Scientist: The target is a glutaredoxin domain-containing protein from Chenopodioideae: MNMMNIREAADPLEKVARLASESAVVIFSVSTCCMCHAVKRLFCGMGVNPTVYELDEDPRGREMEKALIRLLGNNYSPPVPVVFIGGKLVGAMDRVMASHINGSLVPLLKEAGALWL

The starting design is an 85-residue minibinder: MSEEEIRRYIELFYELFLDLREEAEEGESGGSSILWRSFAFEAVPFLRFRTESERIMRFLEELYEAAMRGDPDEVDEVYRRFLNQ

Backbone model:
């Protein structure tokens, strides 16, 4: 009996990267976080339906949370919301808001195929 | 951060407050029904550490107090008073 093909033990950072790459807009979120809801509303108002992963509803959520903190390079917990567009990290709340206000969010969404035109 | 940049954030936060408030008023019972209040609370420290302006700091104090009282019309009025200046 050789190596078993078990996938549930994947590295949390690898899981985050895989999930982030599977949709044009991915938000890692906590279901009770008001800033997470605000970011979801921001994308919906732009005509984008993000794929949302609620960390408080995932059995590996704490491990993924730690991986996200490492990616962001900060000490805050929870790190949410964390947004990926086209598989690339945009950042947390302040980077998302800044990108929206300076007008760079829409081009990112178009490059990822989340918006037409 | 300049007052002009902070104003743009306040405008965006007001839009998001209105969205969250509308969601609560149209919505169903549940956790989302109080998210506009939590958002108003968290907008305060988000902006507070980005400004030295006394005018903006007074706005943030008023926003915090309105959110504490839990009346969305007061929160709306605080935003509108600031943004109409």
């Amino acid at each position: 009996m050789n190596m078993m093909n078990i996938r549930e033990a994947a590295d949390p950072l690898e899981k985050v990267a895989r999930l982030a790459s599977e949709s044009a807009v991915v938000i890692f979120s906590v279901s009770t976080c008001c800033m997470c809801h605000a970011v979801k509303r921001l994308f919906c108002g732009m005509g984008v339906n993000p794929t949302v992963y609620e960390l408080d509803e995932d059995p590996r959520g704490r491990e993924m949370e730690k991986a996200l903190i490492r990616l962001l390079g900060n000490n805050y917990s929870p790190p949410v919301p964390v947004v990926f567009i086209g598989g690339k990290l945009v950042g947390a709340m302040d980077r998302v808001m800044a990108s929206h206000i300076n007008g760079s969010l829409v081009p990112l969404l178009k490059e990822a195929g989340a918006l037409w035109l | 951060m300049s007052e002009e940049e902070i104003r743009r954030y306040i405008e965006l936060f007001y839009e998001l407050f209105l969205d969250l408030r509308e969601e609560a008023e149209e919505g169903e019972s549940g956790g989302s029904s109080i998210l506009w209040r939590s958002f108003a609370f968290e907008a305060v420290p988000f902006l507070r550490f980005r400004t030295e302006s006394e005018r903006i700091m007074r706005f943030l104090e008023e926003l915090y107090e309105a959110a504490m009282r839990g009346d969305p019309d007061e929160v709306d009025e605080v935003y509108r008073r600031f943004l109409n200046q």

How does it sit?

Colleague: Its first helix lays Tyr9, Leu12 and Phe13 against target Met97, with Ile101 alongside, and continues past target Ala38, Arg41 and His37. From its second helix, Phe39 and Glu42 cover target Cys34 and Met35. All structures and binding effects here are computed, not measured. Each mutant is built on and compared with the reference, the best design so far.

Scientist: What do Tyr9 to Lys and Glu23 to Asp do in the binder's first helix?

Colleague: They are predicted to impair binding severely. Tyr9 lay against target Met97 and Ile101, while Glu23 grazed target Arg41. The mutant cannot be placed reliably, so lost hydrophobic packing is only a possible cause.

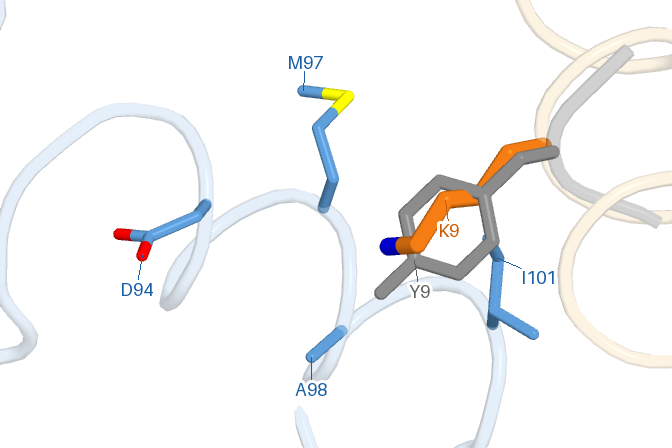
Tyr9 to Lys, overlaid on the earlier pose, with the old side chain gray, the new orange, and target Asp94, Met97, Ala98 and Ile101 blue. These views use one predicted model apiece and draw its polar contacts as dashes; only those that persist from model to model count as bonds in the text.

Scientist: And Phe39 to Met, in the second helix?

Colleague: The modelled interaction gets weaker. The ring covered target Cys34, Met35 and Ala38; methionine keeps only Cys34, and the binder shifts. A flexible chain probably fills this patch less well.

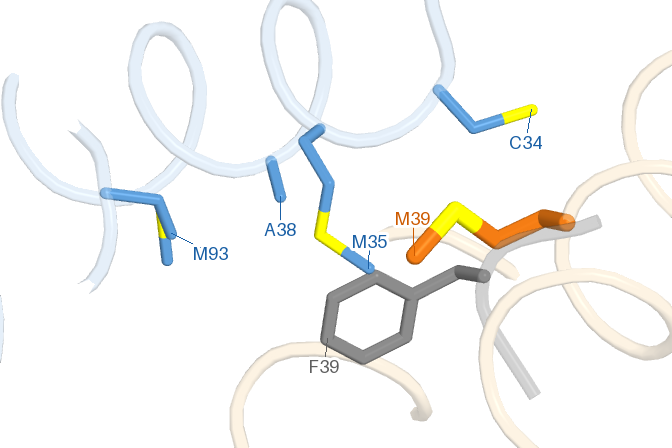
Phe39 to Met beside target Cys34, Met35, Ala38 and Met93.

Scientist: What about Glu42 to Met with Ala43 to Tyr, on that helix?

Colleague: Predicted binding is far weaker, with no dependable pose. Glu42 rested on target Cys34 and Met35, and Ala43 just brushed Met35. Either losing the acid or adding a bulky ring could be responsible.

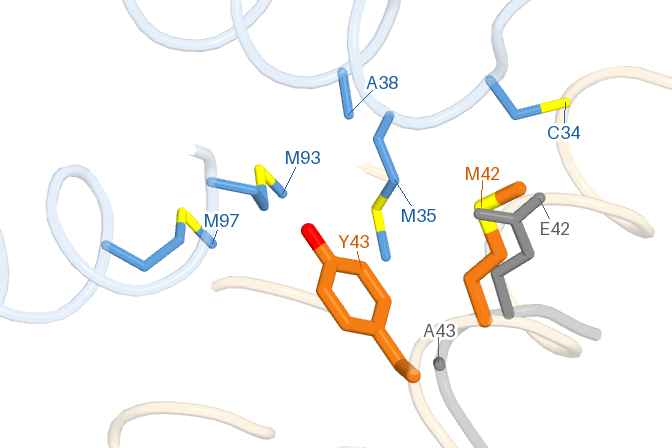
Glu42 to Met and Ala43 to Tyr near target Cys34, Met35 and Met93.

Scientist: Leu12 to Val and Phe46 to Tyr, one on each helix?

Colleague: This pair is predicted to impair binding. Valine retains target Met97, His100 and Ile101, while tyrosine stays against target Asp94 and adds a hydrogen bond. The contacts do not explain the decline.

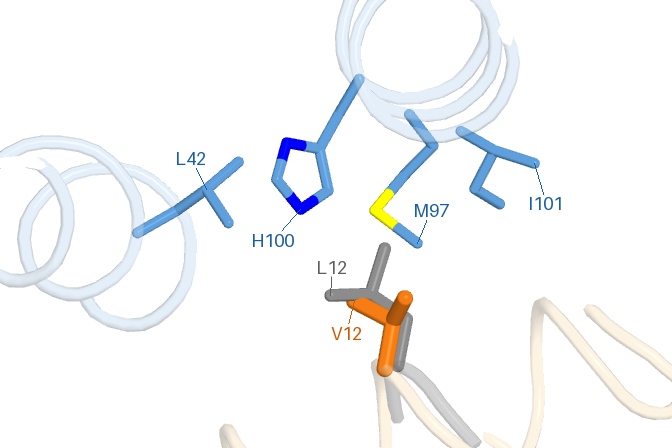
Leu12 to Val among target Leu42, Met97, His100 and Ile101.

Scientist: How does Phe49 to Ala, in the second helix, fare?

Colleague: It is predicted to improve binding and becomes the reference. Neither side chain touches the target consistently, but binder Phe46 now reaches target Met97. Removing the neighboring ring may give it room.

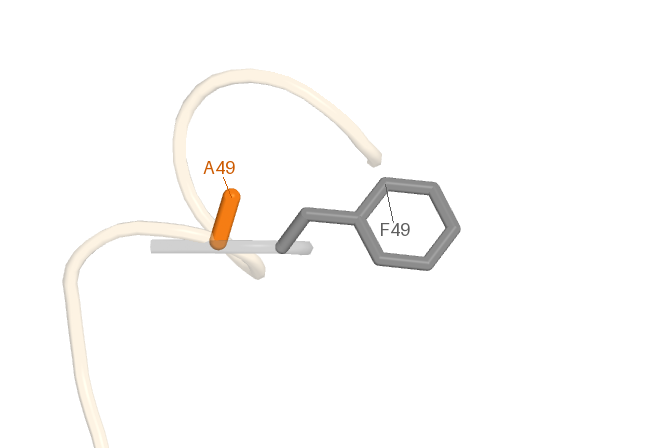
Phe49 to Ala, with no target residue close enough to draw.

Scientist: And Ser29 to Ile, in the binder's loop?

Colleague: The modelled interaction weakens. Neither residue makes lasting contact, so the effect seems indirect. The binder shifts, with Tyr9 and Leu12 leaving target Ile101 for Met93 and Ala38, respectively.

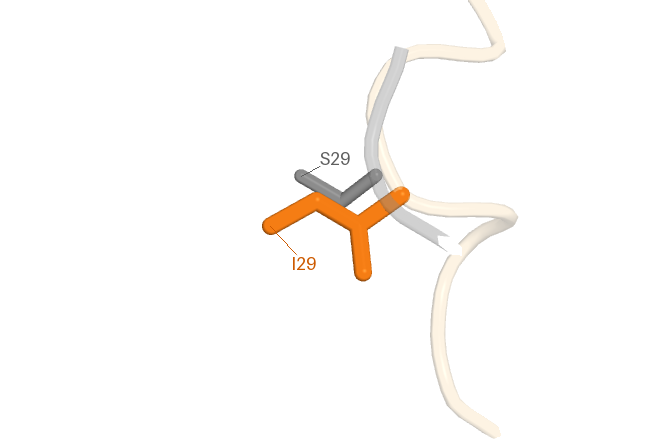
Ser29 to Ile, with the old binder overlaid on the new pose and no target residue nearby.

Scientist: What follows from Leu12 to Ile with Leu16 to Asn, in the first helix?

Colleague: The modelled interaction gets much weaker. Position 12 keeps target Met97 but loses His100 and Ile101. Leu16 touched target Ala38 and Leu42; asparagine gives up Leu42 and hydrogen-bonds to target His37. A polar amide may suit this hydrophobic spot poorly, though either replacement could matter.

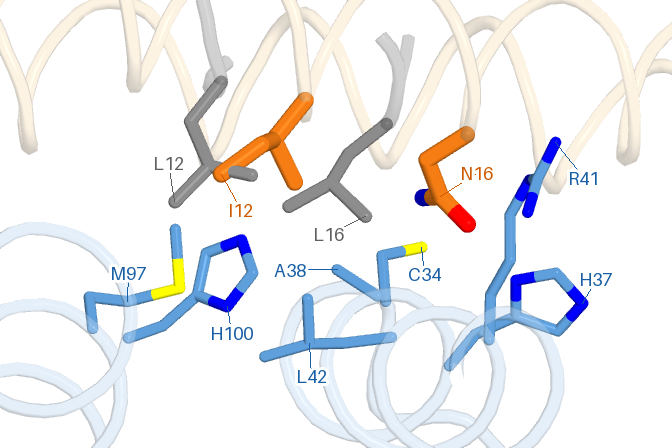
Leu16 to Asn and Leu12 to Ile near target His37, Ala38, Leu42 and Met97.

Scientist: Leu20 to Ser, a turn further along?

Colleague: That is predicted to impair binding greatly. Leucine leaned on target His37, whereas serine holds no steady contact, and the binder moves. Serine is probably too short to cover the histidine ring.

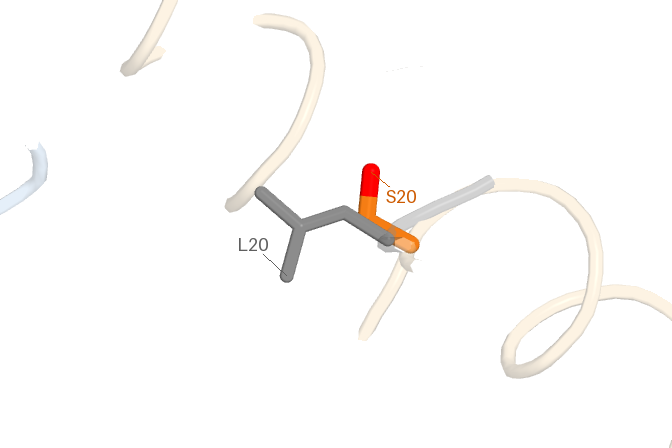
Leu20 to Ser, with the old binder overlaid on the new pose and no target residue in range.

Scientist: What about Ser38 to Ile, in the second helix?

Colleague: Predicted binding weakens sharply. Both residues touch target Cys34, but binder Leu35 loses that cysteine, and binder Leu12 and Phe13 lose target Ile101 and Met97, respectively. The branched side chain may disturb the fit.

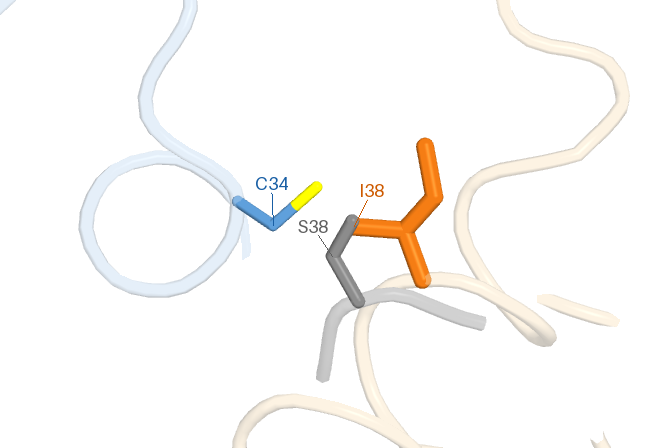
Ser38 to Ile beside target Cys34.

Scientist: Asp19 to Glu in the first helix, together with Phe39 to Trp?

Colleague: The modelled interaction is far weaker. Position 19 turns its contact with target Arg41 into a salt bridge, and tryptophan keeps phenylalanine's partners. However, binder Leu12 loses target His100 and Ile101, perhaps because the larger ring strains packing elsewhere.

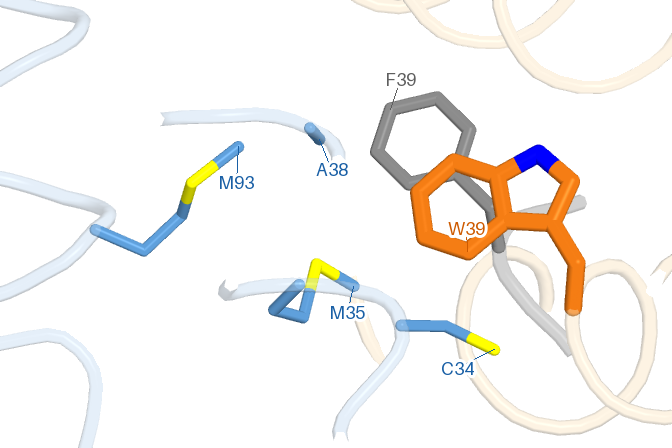
Phe39 to Trp beside target Cys34, Met35, Ala38 and Met93.

Scientist: And Asp19 to Gly with Phe39 to Tyr?

Colleague: These are predicted to impair binding severely. No reliable pose shows what becomes of their contacts with target Arg41 and the Cys34 patch. Glycine may loosen the helix, and a hydroxyl can be costly to bury.

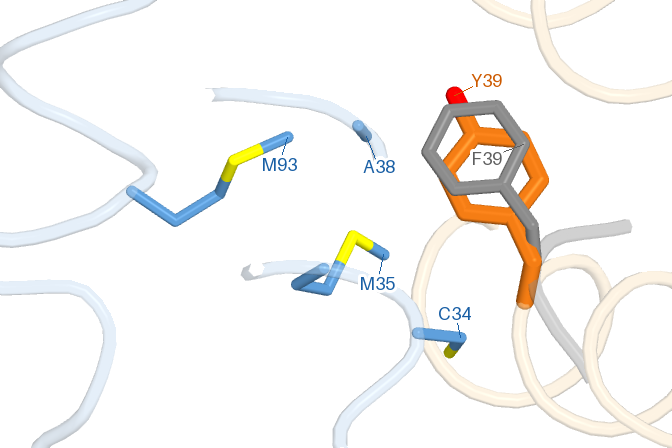
Phe39 to Tyr near target Cys34, Met35, Ala38 and Met93.

Scientist: What does Phe39 to Tyr do alone?

Colleague: It suffices to make the modelled interaction much weaker. Tyrosine keeps target Cys34 and hydrogen-bonds to His37, but leaves Met35 and Ala38 as the pose shifts. The patch seems to prefer a plain phenyl ring.

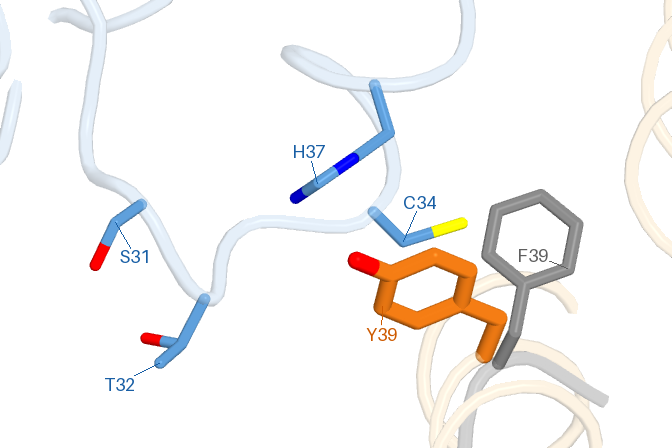
Phe39 to Tyr near target Ser31, Thr32, Cys34 and His37, with the old binder overlaid on the new pose.

Scientist: Ser38 to Arg with Arg50 to His, both in the second helix?

Colleague: Predicted binding is greatly impaired. Arg38 keeps target Cys34 and hydrogen-bonds to the backbone of Thr32. Position 50 loses its faint touch on target Asp94, and binder Glu42 loses target Met35. Crowding by arginine is one possibility.

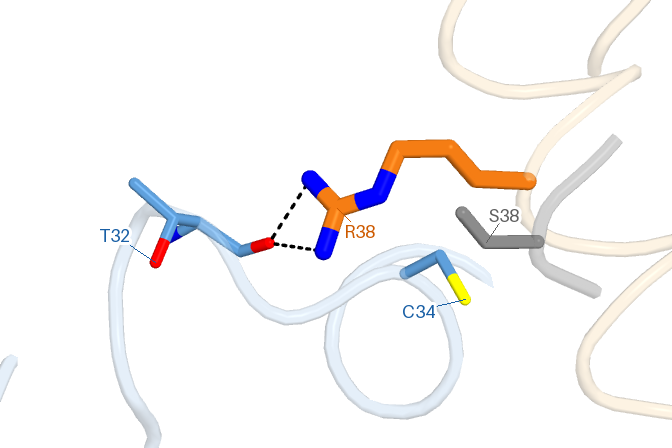
Ser38 to Arg beside target Thr32 and Cys34.

Scientist: How about Glu23 to Asp with Ser38 to Asp?

Colleague: The modelled interaction gets stronger, and both join Ala49 in the reference. Position 23 trades a hydrogen bond with target His37 for a salt bridge with target Arg41, which binder Asp19 and Glu22 now also bridge. Asp38 still touches target Cys34. Charge pairing plausibly helps, but neither replacement is tested alone.

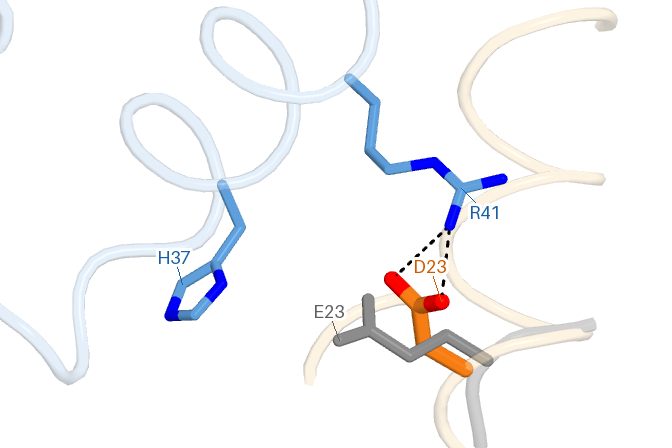
Glu23 to Asp beside target His37 and Arg41.

Scientist: Leu35 to Met in the loop, plus Glu42 to His?

Colleague: They are predicted to impair binding heavily. Position 35 keeps target Cys34 but loses His37, and the new histidine leaves Cys34, only skimming target Met35, Tyr76 and Val80. The binder shifts, taking Phe39 off target Cys34 and Ala38.

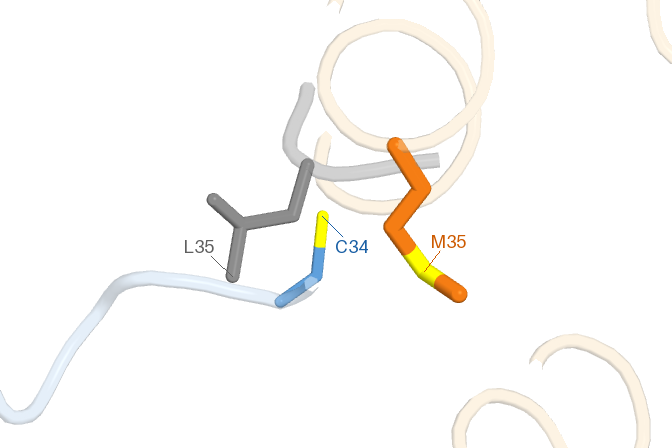
Leu35 to Met near target Cys34, with the old binder overlaid on the new pose.

Scientist: And Glu42 to His by itself?

Colleague: Again the modelled interaction is far weaker. Histidine retains target Met35, but both it and binder Phe39 lose target Cys34. Glutamate's shape or charge may better suit the start of that target helix.

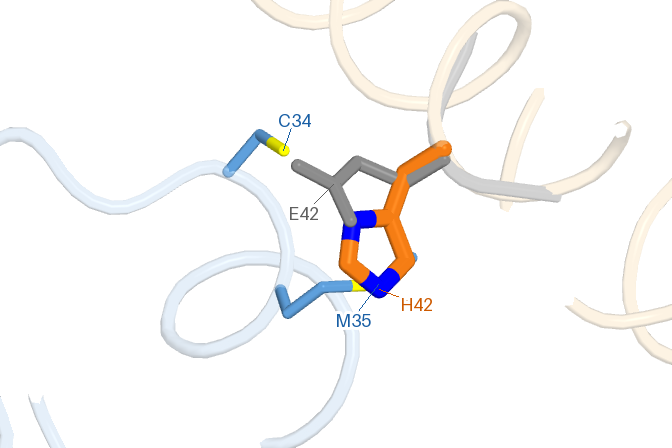
Glu42 to His beside target Cys34 and Met35.

Scientist: What of Arg8 to Lys and Glu15 to Met, in the first helix?

Colleague: This mutant is predicted to improve binding and becomes the reference. Lysine keeps target Ile101, while methionine lies against target Arg41, where glutamate had no stable contact. The pose shifts, and binder Tyr9 reaches target Met93 and hydrogen-bonds to Asp94. Similar shifts accompany weaker mutants, so the added packing and hydrogen bond may matter more than the movement. Neither replacement can take sole credit.

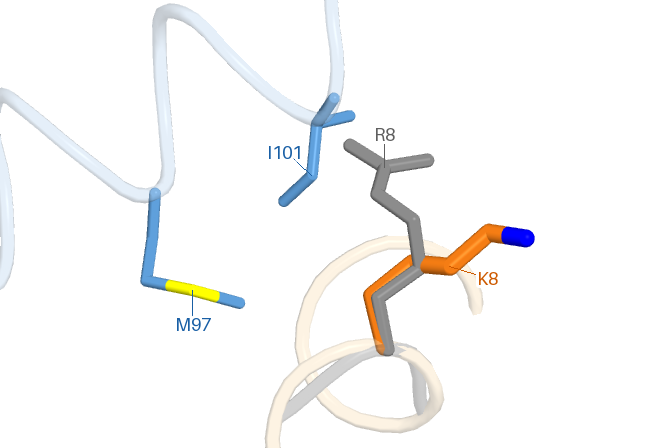
Arg8 to Lys near target Met97 and Ile101, with the old binder overlaid on the new pose.

Scientist: And Asp38 to Thr, in the second helix?

Colleague: The modelled interaction weakens greatly. Threonine sits against target Cys34, which aspartate now only grazed, but binder loop residues Ser33 and Ile34 lose target Ser31 and Thr32. As with isoleucine, branching near the backbone may be unsuitable.

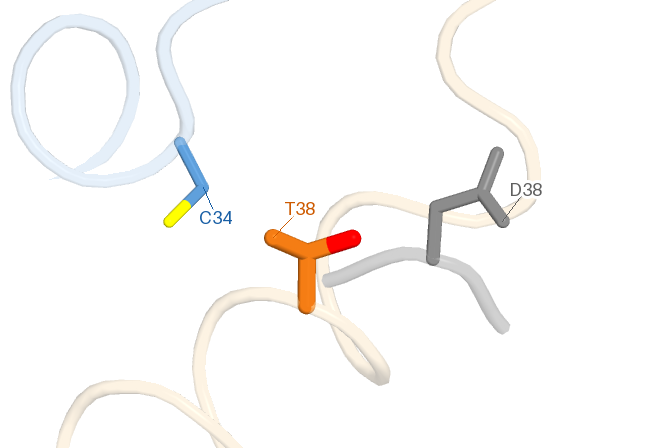
Asp38 to Thr beside target Cys34.

Scientist: Which design is best overall?

Colleague: The one carrying Lys8, Met15, Asp23, Asp38 and Ala49, with a confidently modelled interface and far stronger predicted binding than the start: MSEEEIRKYIELFYMLFLDLREDAEEGESGGSSILWRDFAFEAVPFLRARTESERIMRFLEELYEAAMRGDPDEVDEVYRRFLNQ

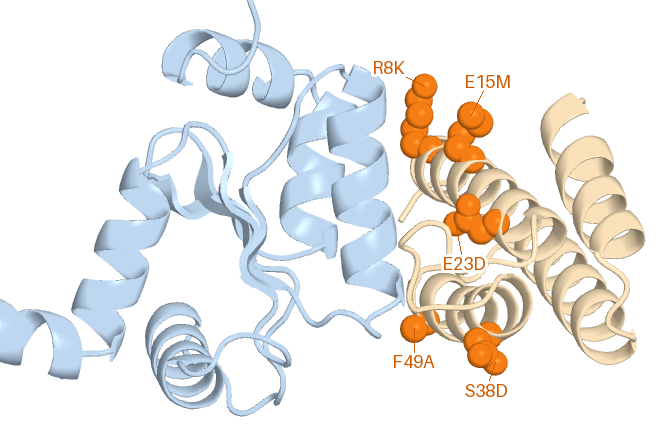
The final complex, with the target pale blue, the binder pale orange and side chains differing from the start as orange spheres.

Scientist: So what does this target want from a binder?

Colleague: The predictions favor a hydrophobic face of binder Tyr9, Leu12, Phe13, Leu16 and Phe46 over target Met35, Ala38, Met93 and Met97. Around it, they favor acids such as Asp19, along with Met15, near target Arg41, and polar partners for target Asp94, here Tyr9 and Arg50. Beside target Cys34, they prefer phenylalanine at binder position 39, glutamate at 42 and a small unbranched residue at 38. Alanine is preferred to phenylalanine at 49.

They disfavor methionine or tyrosine at 39, histidine at 42, isoleucine or threonine at 38, serine at 20 and isoleucine at 29. They also caution against gaining a hydrogen bond at the cost of the packing around target Met35 and Ala38.